# Side-chain changes in a minibinder against a Penicillium DUF1772 protein

The target was a DUF1772-domain-containing protein from Penicillium.

Target sequence: MNSYVLTQVVAISSSFWLSGEIFTYSWGAVPAVLVATPTSQHLAATQWAAFYHKGHSLGPPFAILGAGSFIWLAMKSHSLLYWGAAILNIGIVPWTLLFMLQTNSSIFEVANMKDSSETPVHDETQLAPLLNRWASLNTIRSFFPFAGGVLGLLAALR

Starting minibinder: NKDIEEAGEALQEAVEEAAEKIENGEDPEEELRKGLRKFKKAFKKARKSASNDEMVELGNLNLGLILSIVALIAKAPDPDQVSRVAGEVFAE

Computed backbone of the complex, before any changes:
Amino acid sequence: MNSYVLTQVVAISSSFWLSGEIFTYSWGAVPAVLVATPTSQHLAATQWAAFYHKGHSLGPPFAILGAGSFIWLAMKSHSLLYWGAAILNIGIVPWTLLFMLQTNSSIFEVANMKDSSETPVHDETQLAPLLNRWASLNTIRSFFPFAGGVLGLLAALR
Amino acid sequence: NKDIEEAGEALQEAVEEAAEKIENGEDPEEELRKGLRKFKKAFKKARKSASNDEMVELGNLNLGLILSIVALIAKAPDPDQVSRVAGEVFAE
């Protein structure tokens, strides 16, 4: 076994790990937070902010590891599939910037309100649609490293 | 949204025509390039006309594109060709 094969294992594994991590926030974390919305939209939004912060801390290391490993493989193998895999892992960044920032900001505004300060007119309804929109956009985001991992597998198994 | 529907139809057509070429043992490059350019143009129009409430639908077009390109790569006798054509179209 050599560093080329070890890099393939690292690149593919980190891509699928990142995909699963991102997907679980949509499929597991958001539904759990939605249970709190009838009780307190501020509590639900702060719960979202808490797991968003954890994902933001963990996501970039896996994305950098996967994309960097695929770039090295692309340079060694001359395969455009490894370049595609690297681009897809990095692609979660422009996806977030283009499609998720406004929704993120709206949810953070709810999280940053004082609990006792205002009449909660329609806040419960507004937060739940925001959380569902976030979950849908985040699900789409999770398929970027998934597709990257698939391209990496196709290149490695050829 | 009519622009989103048109972009979805353009994507479906691009993928079906390229896949047909691959299944027939023919070179898919010209059909794939033309279809992806058509999709790119339709997608940009859809992005301009889409409301905030339609962002998920617009995002689903991107998901469809990614999954379709991966499927074409998996079927193609020259997967690097498919990857190259896609990269060239979206870098333009």

All structures and outcomes described here were predicted by computation, and none was tested experimentally.

## Around target residues L80 and L81

The first candidate, I73Q in the binder's third helix, appeared to impair predicted binding. The isoleucine had rested against target L81 and L151, whereas the glutamine variant could not be placed reliably on the target. A polar amide was probably a poor partner for these leucines, whose side chains cannot form hydrogen bonds. The starting design remained the current lead.

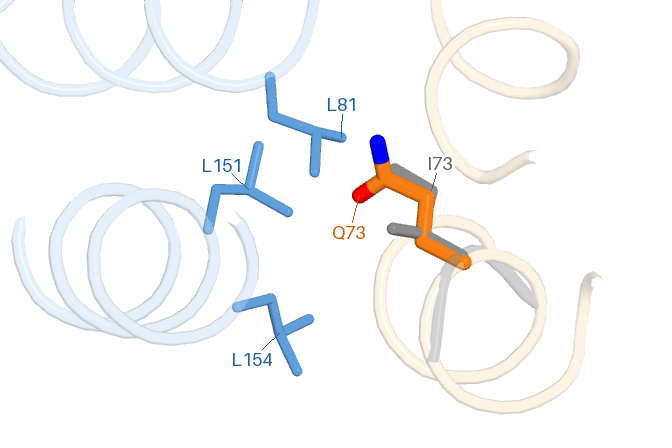
I73Q overlaid on the earlier design's pose, with the old side chain in gray, the new one in orange and target L81, L151 and L154 in blue. The close-ups each come from a single predicted structure, whose polar contacts are dashed; the discussion ignores those that don't recur across predictions.

For D80V, in the binder's fourth helix, the predicted effect was unfavorable. The aspartate had formed hydrogen bonds to target S79 and to the backbone of target L80 and L81. A valine side chain cannot make such bonds, so the change plausibly removed a polar anchor, although the new complex was too uncertain to inspect. D80 was retained.

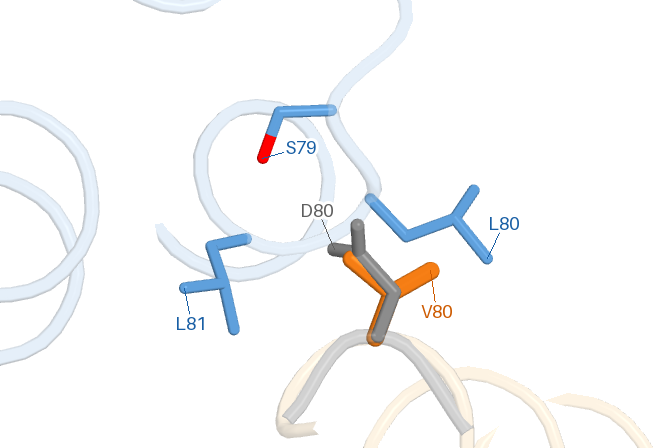
D80V superimposed on the earlier design's pose, beside target S79, L80 and L81.

## Between target residues F99 and L137

Our calculations indicated that V56A disfavored complex formation. This valine in the third helix had lain against target S136 and L137. No dependable arrangement emerged for the variant, but alanine's lone methyl group may have been too small to cover the same surface. The change was dropped.

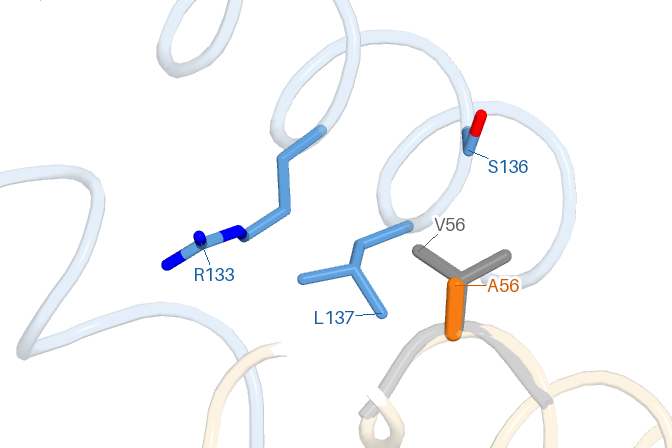
V56A laid onto the earlier design's pose, with target R133, S136 and L137.

Our model suggested that L58A hindered recognition of the target. Binder L58 had packed against the ring of target F99, and shortening it presumably gave up that hydrophobic contact. The variant's position was again uncertain, and the starting design stayed the current lead.

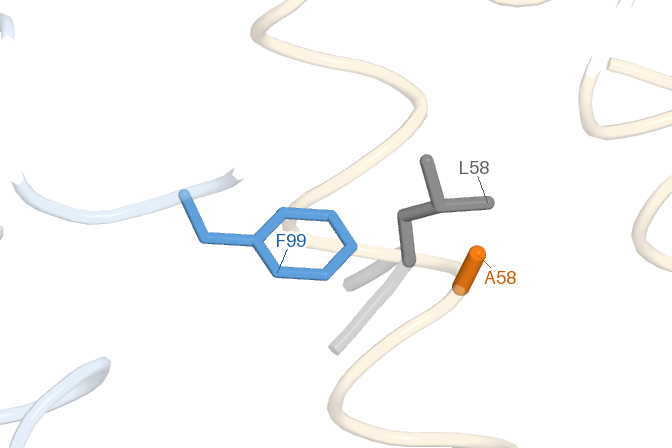
L58A beside target F99.

In essence, M55I pushed predicted binding sharply upward. The methionine had contacted target F99; the isoleucine kept that contact and also packed against target R133. Isoleucine is branched and less flexible than methionine, so it may have fitted between the aromatic ring and the arginine's aliphatic stem with less loss of freedom. This candidate became the current lead.

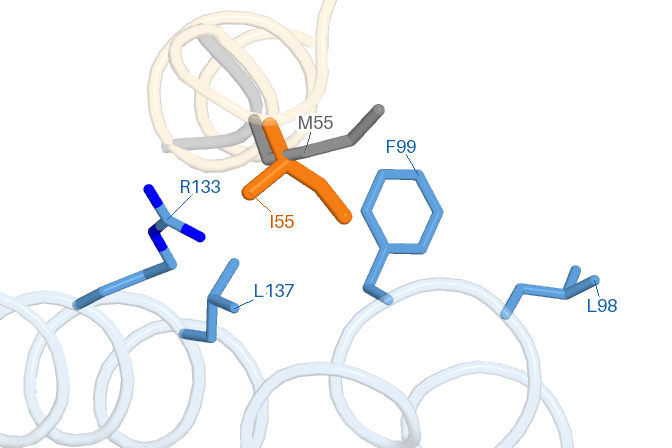
M55I among target L98, F99, R133 and L137.

## The binder's fourth helix

Added to M55I, S83V appeared to improve predicted binding greatly. The serine had both touched target L80 and hydrogen-bonded to its backbone. Valine gave up the bond and kept the packing. A nonpolar surface against the leucine was perhaps worth more than the hydrogen bond, since a hydroxyl must shed water to enter an interface. The current lead now carried M55I/S83V.

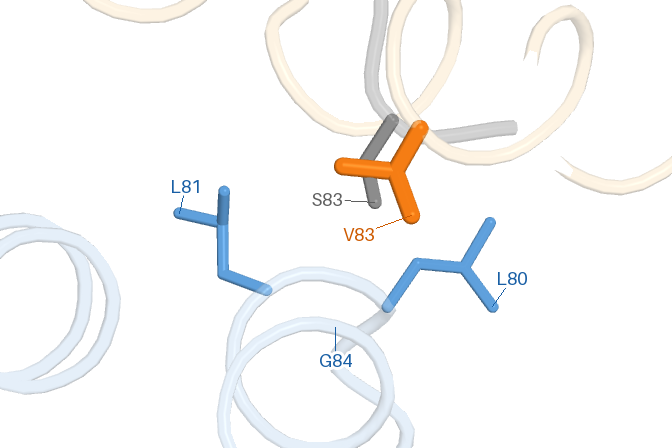
S83V with target L80, L81 and G84.

## The binder's loop and third helix

For the loop change D53E, the predicted effect was neutral. The aspartate had formed a salt bridge with target R133, while the longer glutamate only grazed that residue. This suggested that the particular geometry of the bridge mattered little, at least while a negative charge stayed nearby. The current lead kept D53.

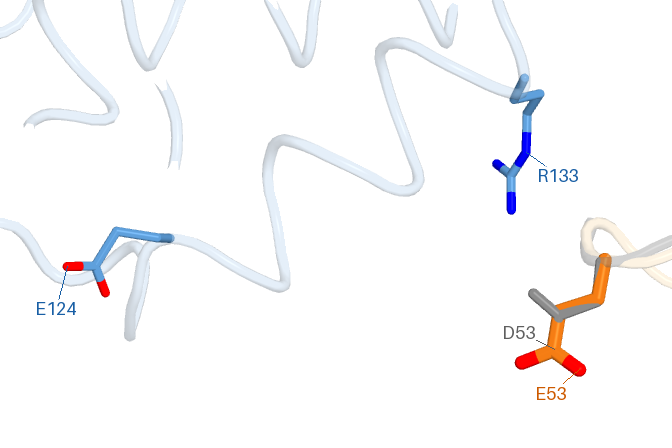
D53E with target E124 and R133.

Our calculations indicated that I66L disfavored complex formation. The isoleucine had packed against target L88 and F144. Leucine kept these neighbors and also reached target F143 and A147, so the contacts did not explain the setback. The two isomers branch at different carbons, and shape may have counted for more than reach. I66 stayed in place.

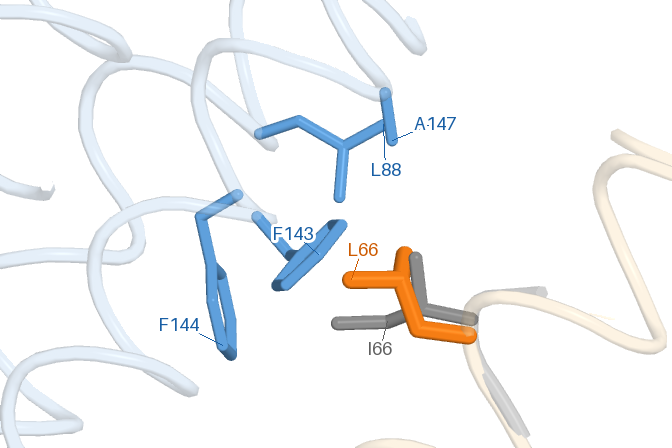
I66L among target L88, F143, F144 and A147.

Our model suggested that the double change D53K/L67W severely hindered recognition. Lysine removed the salt bridge and left a positive charge in marginal contact with the likewise positive target R133. Binder L67 had only brushed target F143, whereas the tryptophan lay against target F146. Elsewhere, binder L63 lost its contact with target I140. Charge repulsion, the bulk of the indole ring or both could have been responsible, as neither change was tried alone. Both were discarded.

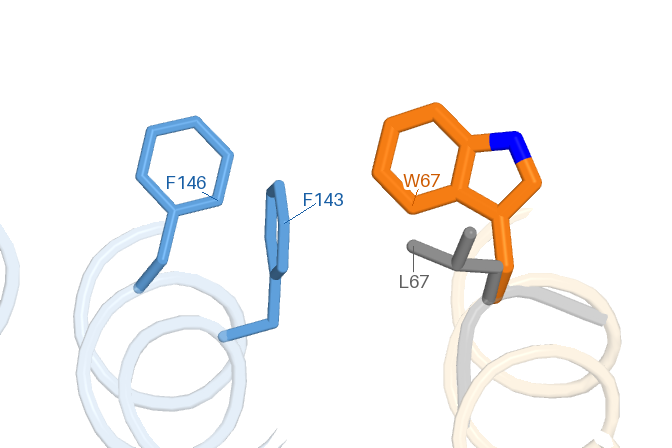
L67W beside target F143 and F146.

## Along the hydrophobic face of the third helix

Taken together, N62I/I73V pushed predicted binding upward. At binder position 62, isoleucine packed against target W95 as asparagine had, but offered the ring a hydrocarbon surface in place of an amide. At position 73, the smaller valine preserved the contacts with target L81 and L151 and, unlike the earlier glutamine, remained nonpolar. Binder I55 also gained a contact with target L137, as did binder V70 with target V150. A better hydrophobic match or a small shift of the helix could have helped, but neither change could be credited alone. The current lead became M55I/N62I/I73V/S83V.

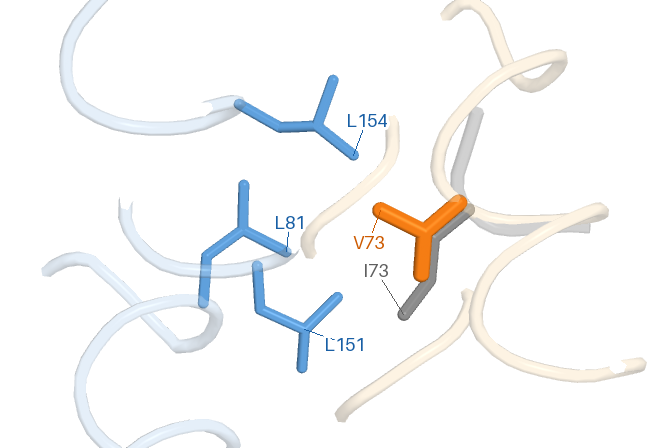
I73V with target L81, L151 and L154.

I62V/A74L appeared to have no appreciable effect on predicted binding. Valine still lay against target W95, and leucine, like the alanine before it, scarcely reached target L154. Binder I55, V70 and V73 lost their packing against target L137, V150 and L81, respectively. The contacts did not reveal why those losses carried no evident cost. Neither change was carried forward.

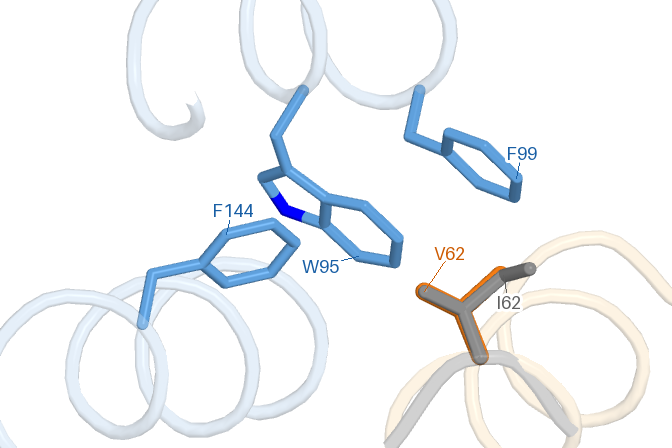
I62V with target W95, F99 and F144.

For N60F, the computed verdict was neutral. The asparagine had made only glancing contact with target I140, and the phenylalanine packed against it. Meanwhile, binder I55 lost its packing with target L137, and binder L58 with target F99. The local gain may have been offset by these losses, and the current lead was unchanged.

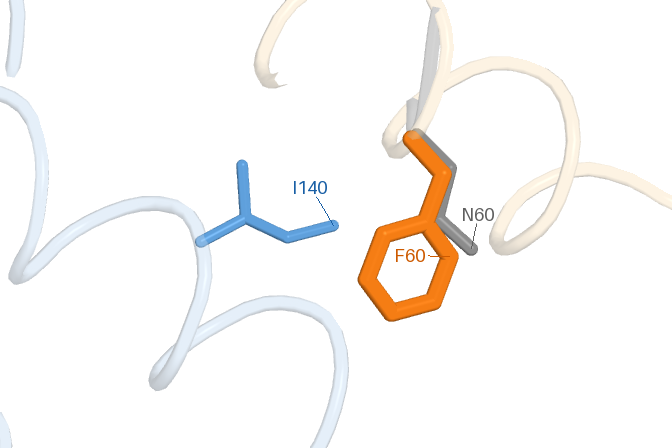
N60F beside target I140.

Our calculations indicated that L63V disfavored complex formation. Both side chains contacted target I140 and F143, but the surrounding interface rearranged. Binder I66 and L67 gained contacts with target F143, binder V70 exchanged target A147 and V150 for L151, and binder V56 lost its packing against target R133. Valine is shorter than leucine and less suited to a helix, so it may have seated the third helix less favorably. L63 was retained.

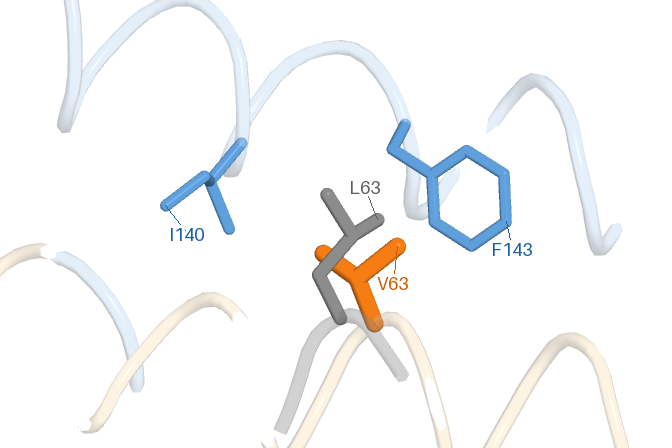
L63V with target I140 and F143.

## The edge near target Q102

Our model suggested that N52V, in the binder's loop, did not affect recognition. Asparagine and valine alike merely skimmed target Q102 and R133, which probably left a nonpolar group little surface to bury. The change was not adopted.

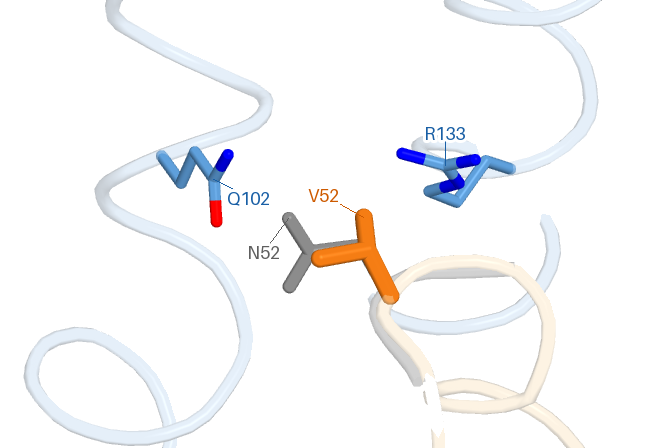
N52V near target Q102 and R133.

On balance, N52E moved predicted binding neither up nor down. Where the asparagine had hardly engaged the target, glutamate packed against target Q102 and formed a hydrogen bond to it. At a peripheral site, such a bond may simply have replaced one to water, consistent with the position's indifference to valine. The current lead kept N52.

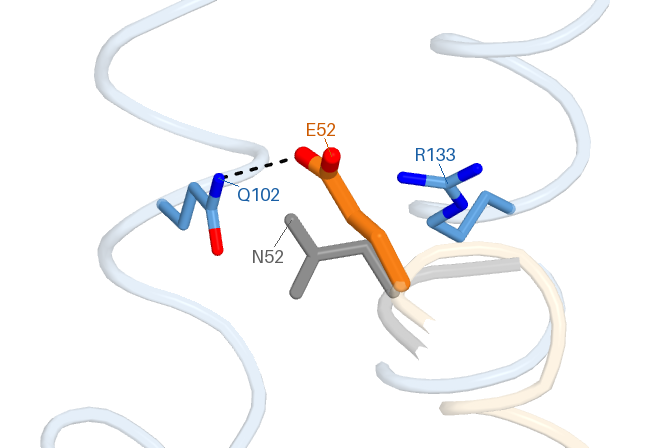
N52E near target Q102 and R133.

## The interface as a whole

The best design overall was M55I/N62I/I73V/S83V. It was predicted to be far better than the starting design, and its interface was modelled with confidence.

Final sequence: NKDIEEAGEALQEAVEEAAEKIENGEDPEEELRKGLRKFKKAFKKARKSASNDEIVELGNLILGLILSIVALVAKAPDPDQVVRVAGEVFAE

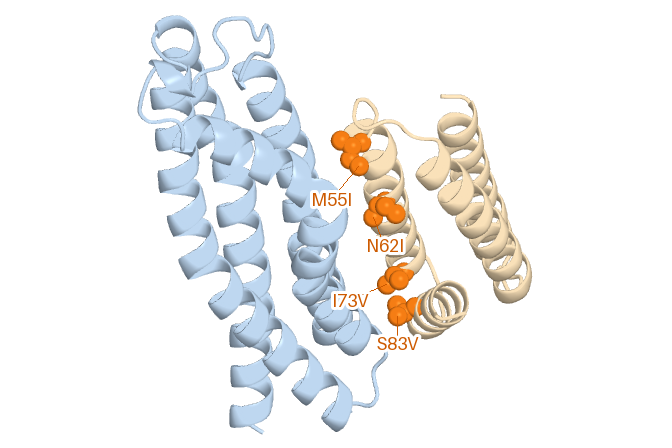
The whole final complex, with the target in pale blue, the binder in pale orange and the side chains that differ from the start as orange spheres.

The predictions favored a binder that laid aliphatic side chains along the target's largely hydrophobic helices. At one end, binder I55, V56 and L58 together covered target F99, R133, S136 and L137. In the middle, binder I62 met target W95, binder L63 met target I140 and F143, and binder I66 met target L88 and F144. Farther along, binder V70 lay on target A147 and V150, while binder V73 and V83 covered the patch of target L80, L81 and L151. The clearest individual gains came from isoleucine at position 55 and valine at 83; I62 and V73 were favored as a pair.

Among the binder's polar residues, the predictions favored keeping D80, which bonded to the backbone of target L80 and L81. Position 53 accepted either acidic residue, and added contacts at positions 52 and 60 brought no net benefit. The predictions argued against alanine at 56 or 58, glutamine at 73, valine at 80 and the D53K/L67W combination. Even the conservative L63V and I66L were disfavored, suggesting that this target called for nonpolar side chains of a particular length and branching.